# Mutations at the interface of a minibinder and the copper chaperone PCu(A)C

The target was PCu(A)C from Betaproteobacteria, modelled with this sequence: MLALTLIAAASEEAGVSVRNAWVRESPPGVAMMAGYMALQNNTSRSQVIVAAHSSDFETVMIHRTIVKNGMAGMEHAPQIELAPNASLIFAPGGYHLMLMNPKRTLRAGNSVVINLEFRGGPVLPVAFEVRK

The starting design was a 71-residue helical minibinder: MSKFSDEKKTRIIKKTIRRMKELARMIKSGEKGPKTRKELIEELRETALDLLEFLVYEGLYEEYKEVFKDV

Folding the sequences together gives this model.
């Protein structure tokens, strides 16, 4: 029964890695910041980010840059699916984290933790470096 | 890396600014149209926020920040 218990024990593979996590320092008086990262799904299964949160912000949303009628627009992305072995770089014209209403002053060189929530319950804390 | 060329970014920004100025003019003048004054104010707010986010994300806020001065 011990072998069956060990086989049945859930082990969460370190399935998604994050590189180059950073936040652009906001101008004075601007209550929003943009976060960037590179995601890699290191598993043979789809991994889905369903939410993000941080104790340093009132709200964290996943946004995607769009162009509507030739003008700047942003679209809320309720989730991000990473196919097996896929990577996704948050970049202009793609995805970014919208970080609303910082609860403290964040300057270049500071660090902020943003938690990525995955479908199924896993939470991945990620340290983001604030940069100019 | 932005997927937008510098030329495309400039076009998006300038068109967005033009719309903001048009909305501001319509609100100030009381111009008759299909949208109420409340709807115009909300569109201006949304458009300005979309431009601000775009500029921050693209690293271009300092170049265009003066457009928000009289909003």

The site consisted of methionine-rich strands and neighbouring loops. Binder helix 1 lay against the target from Val67 to Ala72. Helix 2 crossed target Met32, Met74 and Met98 and made polar contacts with Lys68, His63 and His96. The binder's N-terminal loop met target Pro92 and Gly93, and helix 3 reached target Pro27 and Val30.

All structures and effects on binding described here were predicted by computer, not measured in a laboratory. Each variant was built on and compared with the reference, the best design up to that point.

## Helices 1 and 2 against the target strands

L52F yielded a binder predicted to grip the target less firmly than the reference. Binder Leu52 had rested on target Met32, and with phenylalanine the complex could not be placed reliably. A flat ring may have fitted this methionine less well than a branched aliphatic chain.

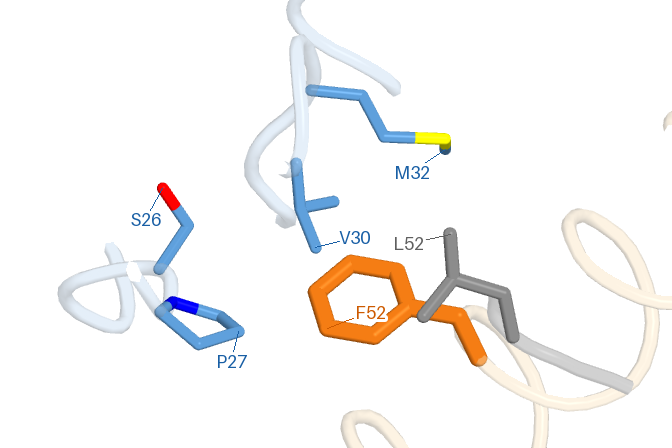
L52F beside target Pro27, Val30 and Met32, with the old side chain gray, the new one orange and target residues blue. Each close-up shows one of several predicted models, with close polar atoms joined by dashes; a bond that most other predictions lack is treated as absent in the text.

The I12F variant was predicted to bind far worse. Binder Ile12 had nestled among target Val67, Met71 and Ala72, and no dependable binding mode remained. Both residues are hydrophobic, so shape was a likelier cause than polarity.

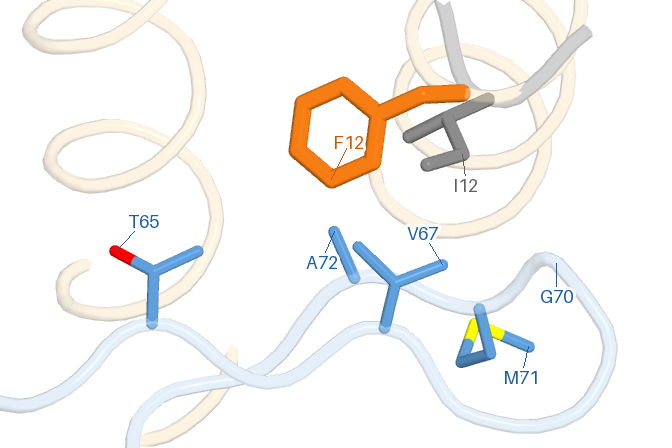
I12F beside target Val67, Met71 and Ala72.

For V56D, predicted affinity fell. Binder Val56 had made a backbone hydrogen bond with target Arg24, which aspartate could in principle retain, yet the variant's position became uncertain. Stripping water from the new carboxylate may have cost more than the nearby arginine repaid.

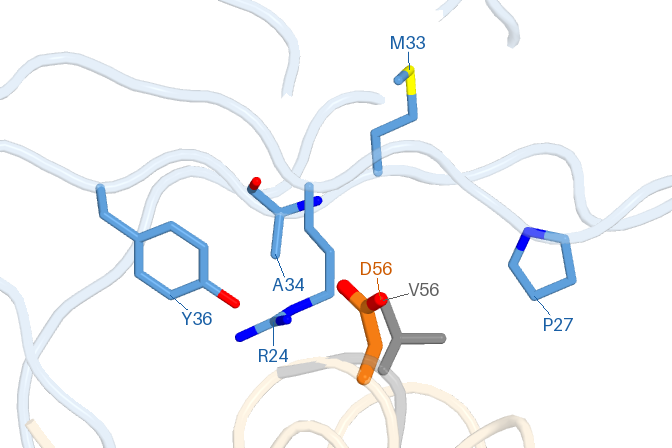
V56D, laid onto the reference pose, with target Arg24, Met33 and Tyr36.

D50I gave a binder expected to hold the target far less firmly. Binder Asp50 had formed a salt bridge with target Lys68 and touched Gly73. Isoleucine cannot pair with a charge, which may explain why no clear complex emerged.

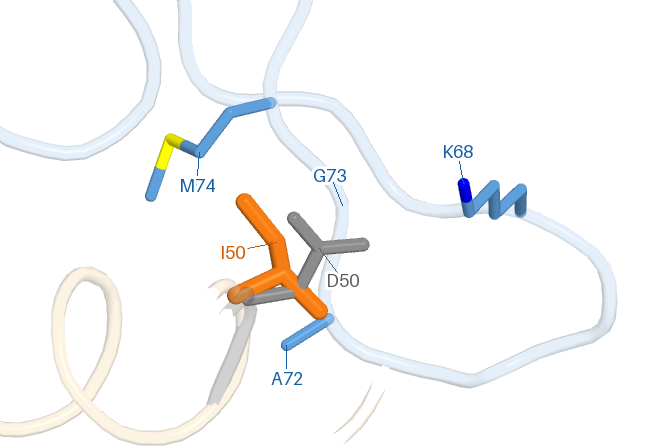
D50I, laid onto the reference pose, with target Lys68 and Gly73.

## The N-terminal loop and adjoining helices

The variant combining K3T, V56F and E58F was predicted to bind far worse. Binder Lys3 had shared a backbone hydrogen bond with target Pro92, binder Glu58 had leaned on that proline, and binder Val56 had bonded to target Arg24. The variant lacked a convincing placement, and no single mutation could be blamed.

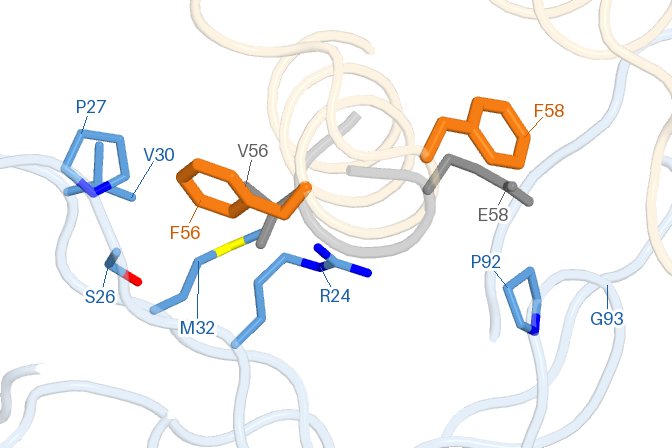
V56F and E58F with target Arg24, Met32 and Pro92.

With K15E, E53L and E58V together, computed affinity fell sharply. Binder Lys15 had bonded to the backbone of target Asn69, Glu53 to target His63 and His96, and Glu58 had touched target Pro92. The binding mode was now unresolved. Leucine's inability to hydrogen-bond with the histidines was a plausible contributor, but was not isolated.

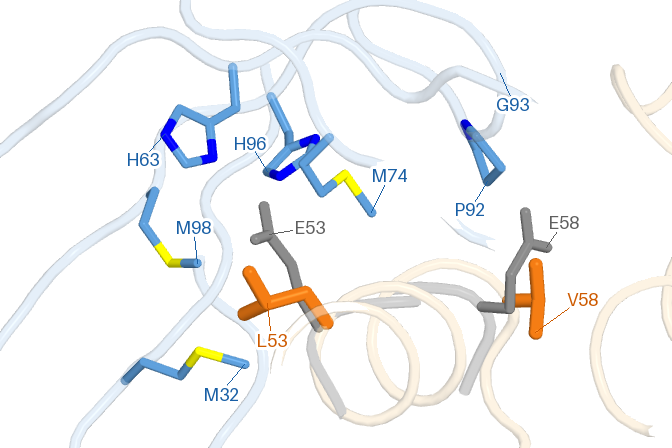
E53L and E58V, laid onto the reference pose, with target His63, Pro92 and His96.

M1L, F4W and T16V produced a much weaker predicted grip. Binder Met1 had only grazed the target, whereas Phe4 had covered target Thr65, Val67 and Gly93, and binder Thr16 had bonded to the backbone of target Ala72. The larger ring or the missing hydroxyl could have mattered, but the modelled complex was too uncertain to tell.

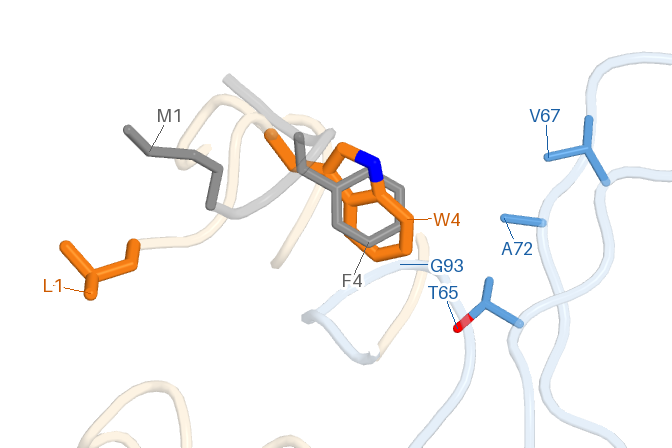
F4W and M1L with target Thr65, Val67 and Gly93.

The E58R variant was predicted to bind worse. Binder Arg58 gave up the contact with target Pro92 and merely brushed Thr65 and Gly93. Binder Ser2 and Lys3 also lost their hold on the target's Pro92–Gly93 loop, suggesting that the long, positive side chain unsettled the binder's N-terminus.

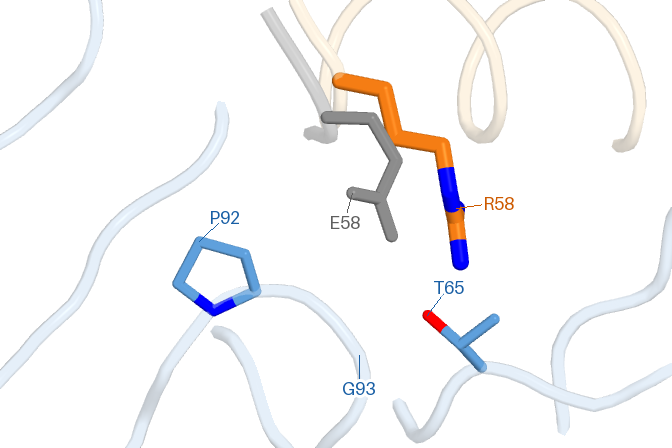
E58R with target Thr65, Pro92 and Gly93.

## Around target Lys68 and Met71, and the rim of the site

For T16Y, predicted affinity dropped steeply. Binder Thr16 had lain against target Met71 while bonding to the Ala72 backbone, and the variant found no well-defined position. A rigid ring with a distant hydroxyl probably could not fit this close approach.

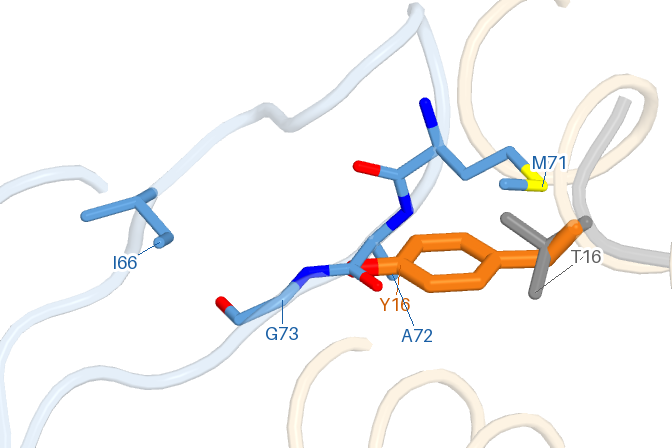
T16Y, laid onto the reference pose, with target Met71 and Ala72.

D50L yielded a binder predicted to grip far less firmly. Like isoleucine, leucine removed the charge that had paired with target Lys68 and left the complex poorly defined. Both results suggested that this position preferred a polar, probably acidic, residue.

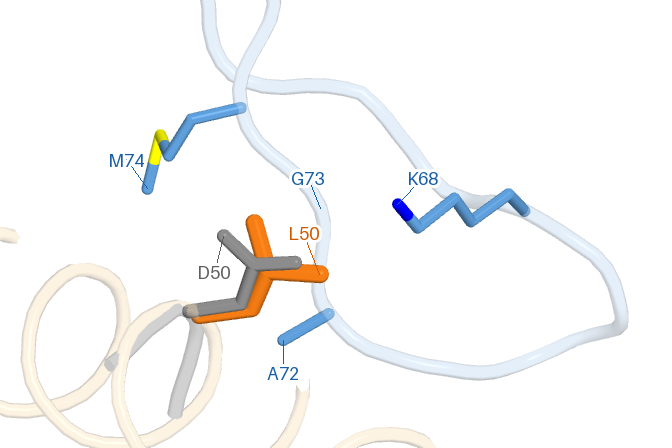
D50L, laid onto the reference pose, with target Lys68 and Gly73.

The variant carrying S2F, E46D and Y61R was expected to bind worse. Binder Phe2 only skimmed target Pro92, where serine had packed. The shorter Asp46 lost the salt bridge to target Lys68, and Arg61 lost tyrosine's contacts with target Pro27 and Val30. Binder Lys3 also released the target loop, although Val56 gained target Met33. The decline could not be apportioned among the mutations.

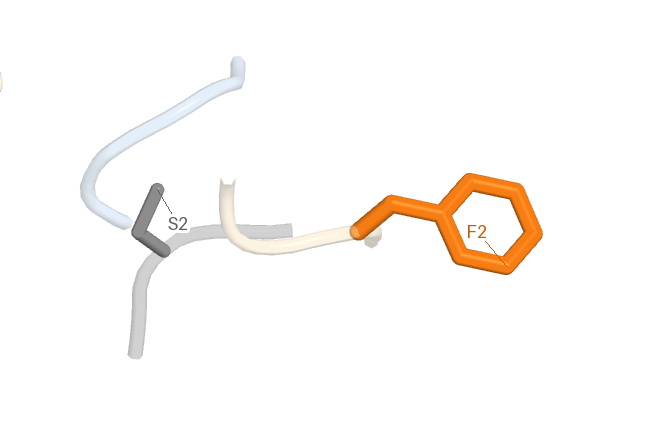
S2F, with the old binder laid onto the new pose and no target residue near enough to draw.

## The histidine and methionine surface

For E53D, modelled affinity fell. Binder Glu53 had stretched across target Met32, Met74 and Met98 to bond with His63 and His96, but aspartate kept only Met74. Binder Lys3, Phe4 and Asp50 also lost interactions with target Pro92, Thr65 and Lys68, respectively. With charge unchanged, side-chain reach appeared to matter.

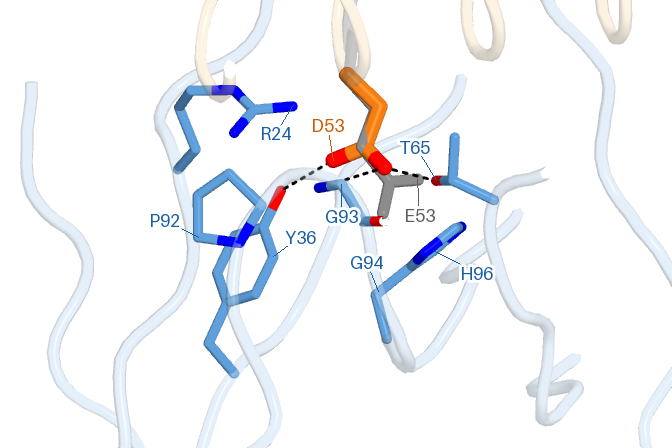
E53D, with the old binder laid onto the new pose, near target Tyr36, Thr65 and His96.

I12W, T16M and Y57I gave a binder predicted to grip about as firmly as the reference. Binder Trp12 kept isoleucine's contacts and added a hydrogen bond to the target Gly70 backbone, so bulk alone was unlikely to explain I12F. Binder Met16 kept target Met71 but lost the Ala72 bond, while binder Ile57 traded target Pro92 for Ala34 and Met74. Binder Phe4 and Lys15 each shed part of their contact. Gains and losses may have cancelled, and the mutations were not kept.

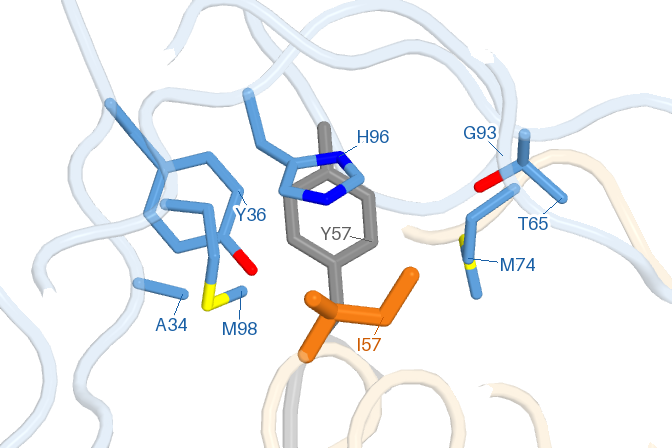
Y57I with target Ala34, Tyr36, Met74 and His96.

The variant with S2V, R19N and F54I was predicted to bind far worse. Binder Ser2 had touched target Pro92, Arg19 had lain along target Met71, and Phe54 had spanned target Thr65, Ala72 and Met74. No trustworthy arrangement remained. Losing the central ring may have left a gap, though the other mutations could equally have contributed.

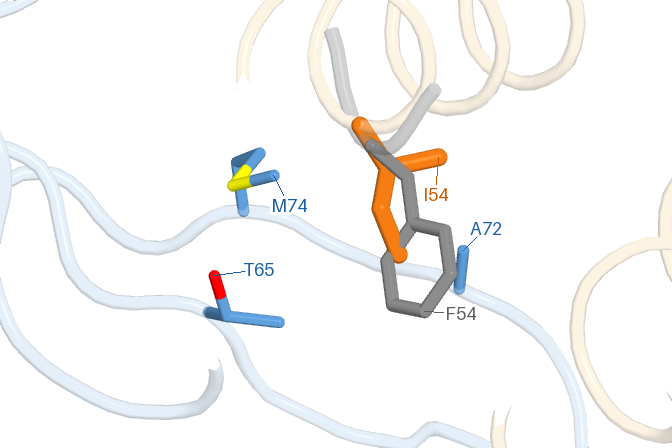
F54I with target Thr65, Ala72 and Met74.

## The target loops at Asn69 and Pro92 and their flanking strands

With K3L, T16N and E62D, predicted affinity rose. Binder Leu3 preserved the backbone bond to target Pro92. Binder Asn16 retained threonine's interactions and, like Asp50, newly packed against target Ala72, while binder Asp62 just reached target Pro27. A closer fit around Ala72 may have helped, but no mutation was tested alone. All three were carried into the new reference.

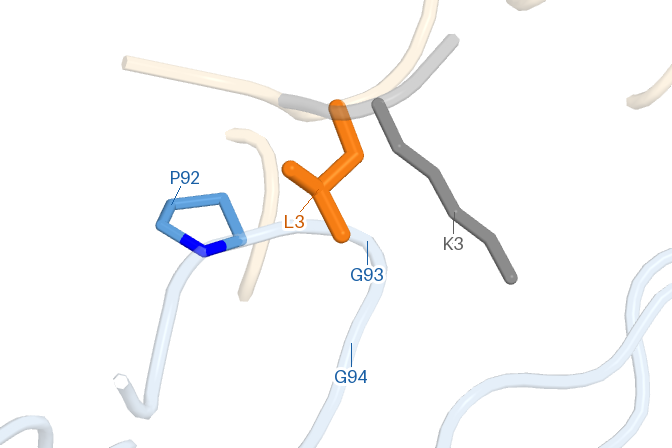
K3L with target Pro92, Gly93 and Gly94.

K15R left the predicted grip about as firm as before. Like lysine, binder Arg15 bonded to the backbone of target Asn69 and lay over Gly70 and Met71. Either long, basic side chain seemed adequate, and Lys15 was retained.

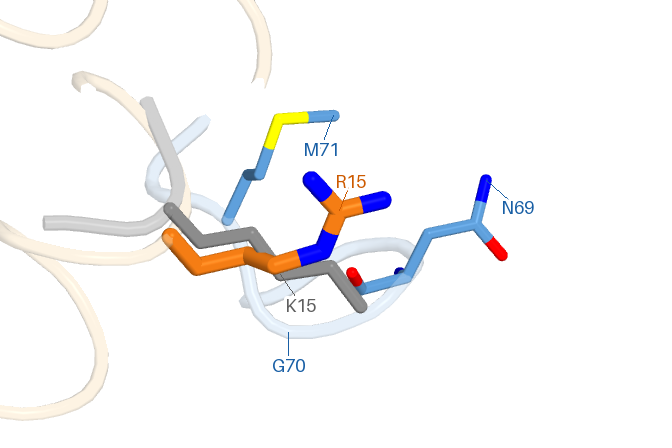
K15R with target Asn69, Gly70 and Met71.

The E58H variant was computed to bind worse. In this reference, binder Glu58 touched target Pro92 and hydrogen-bonded to the Gly93 backbone. Histidine kept only the proline contact, a loss apparently not offset by new packing between binder Glu53 and target His63.

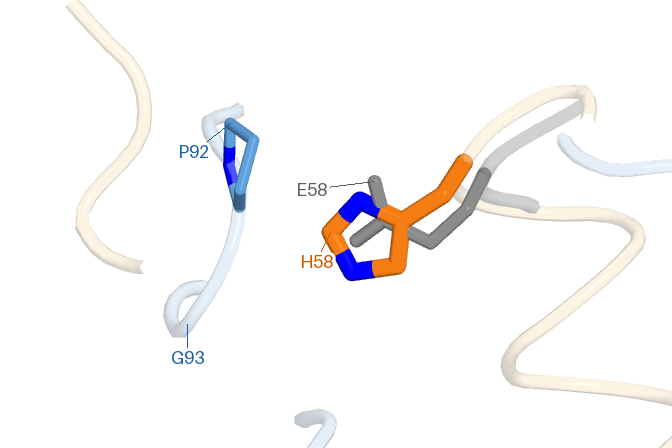
E58H with target Pro92 and Gly93.

For Y57E, predicted affinity rose greatly. Binder Tyr57 had packed against target Ala34 and His96, with a backbone hydrogen bond to Tyr36. Glutamate gave up Ala34, kept the other contacts, and added hydrogen bonds to target Thr65 and His96 and a backbone bond with Arg24. Binder Leu3, Val56 and Asp62 settled onto target Ala91, Met33 and Pro27, respectively, while binder Phe4 and Asp50 left target Thr65 and Ala72. The carboxylate probably satisfied polar groups that the ring had left unpaired. This variant became the reference.

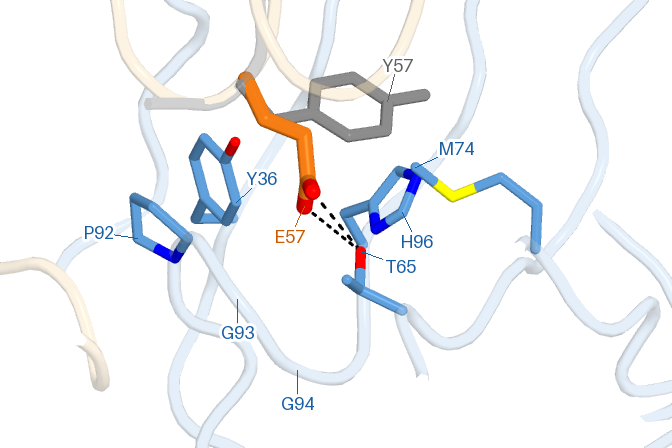
Y57E with target Tyr36, Thr65 and His96.

E58Q yielded a binder expected to grip about as firmly as the reference. Binder Glu58 now made only glancing contact, whereas glutamine rested on target Pro92. Binder Phe4 regained target Thr65, and binder Glu57 exchanged its hydrogen bond to target His96 for one to Tyr36. The charge at position 58 appeared dispensable here, but the mutation was not adopted.

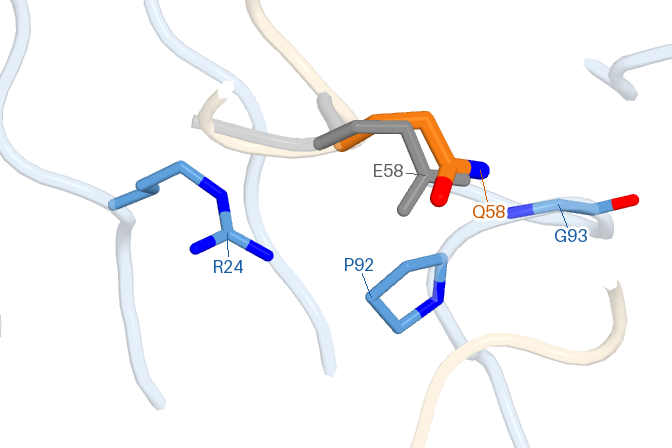
E58Q with target Arg24, Pro92 and Gly93.

## The interface as a whole

The best design carried K3L, T16N, Y57E and E62D and was predicted to bind far better than the start, in a confidently modelled complex: MSLFSDEKKTRIIKKNIRRMKELARMIKSGEKGPKTRKELIEELRETALDLLEFLVEEGLYDEYKEVFKDV

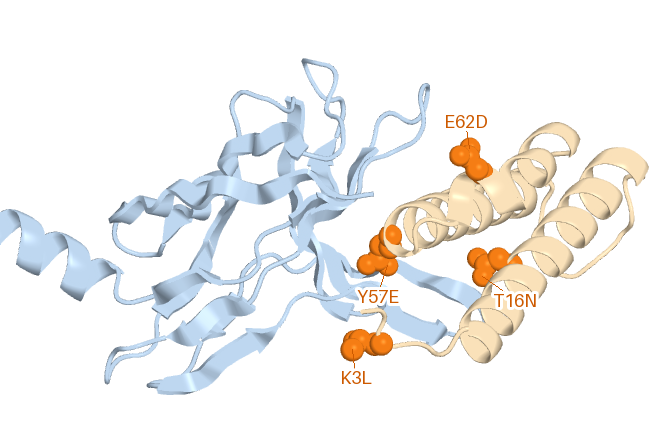
The final complex, with the target pale blue, the binder pale orange and side chains that differ from the start as orange spheres.

The predictions favored glutamates at binder positions 53 and 57, long enough to hydrogen-bond with target His63, His96 and Thr65 amid the methionines. Around them, the best design kept hydrophobic packing through binder Phe4, Ile12, Leu52, Phe54, Val56 and Tyr61. Along target residues 68 to 72, the favored binder offered a long basic residue at 15, a compact polar one at 16, and acids at 46 and 50, although only Glu46 still formed a salt bridge with target Lys68 in the final model. The backbone bond from binder position 3 to target Pro92 accommodated lysine or leucine and was missing from several variants predicted to be weaker.

The predictions disfavored aliphatic residues at binder position 50, a shorter acid at 53, aspartate at 56, arginine or histidine at 58, tyrosine at 16, and phenylalanine at 12 or 52. Despite the target's methionine-rich surface, well-placed polar groups fared better in the models than added hydrophobic bulk.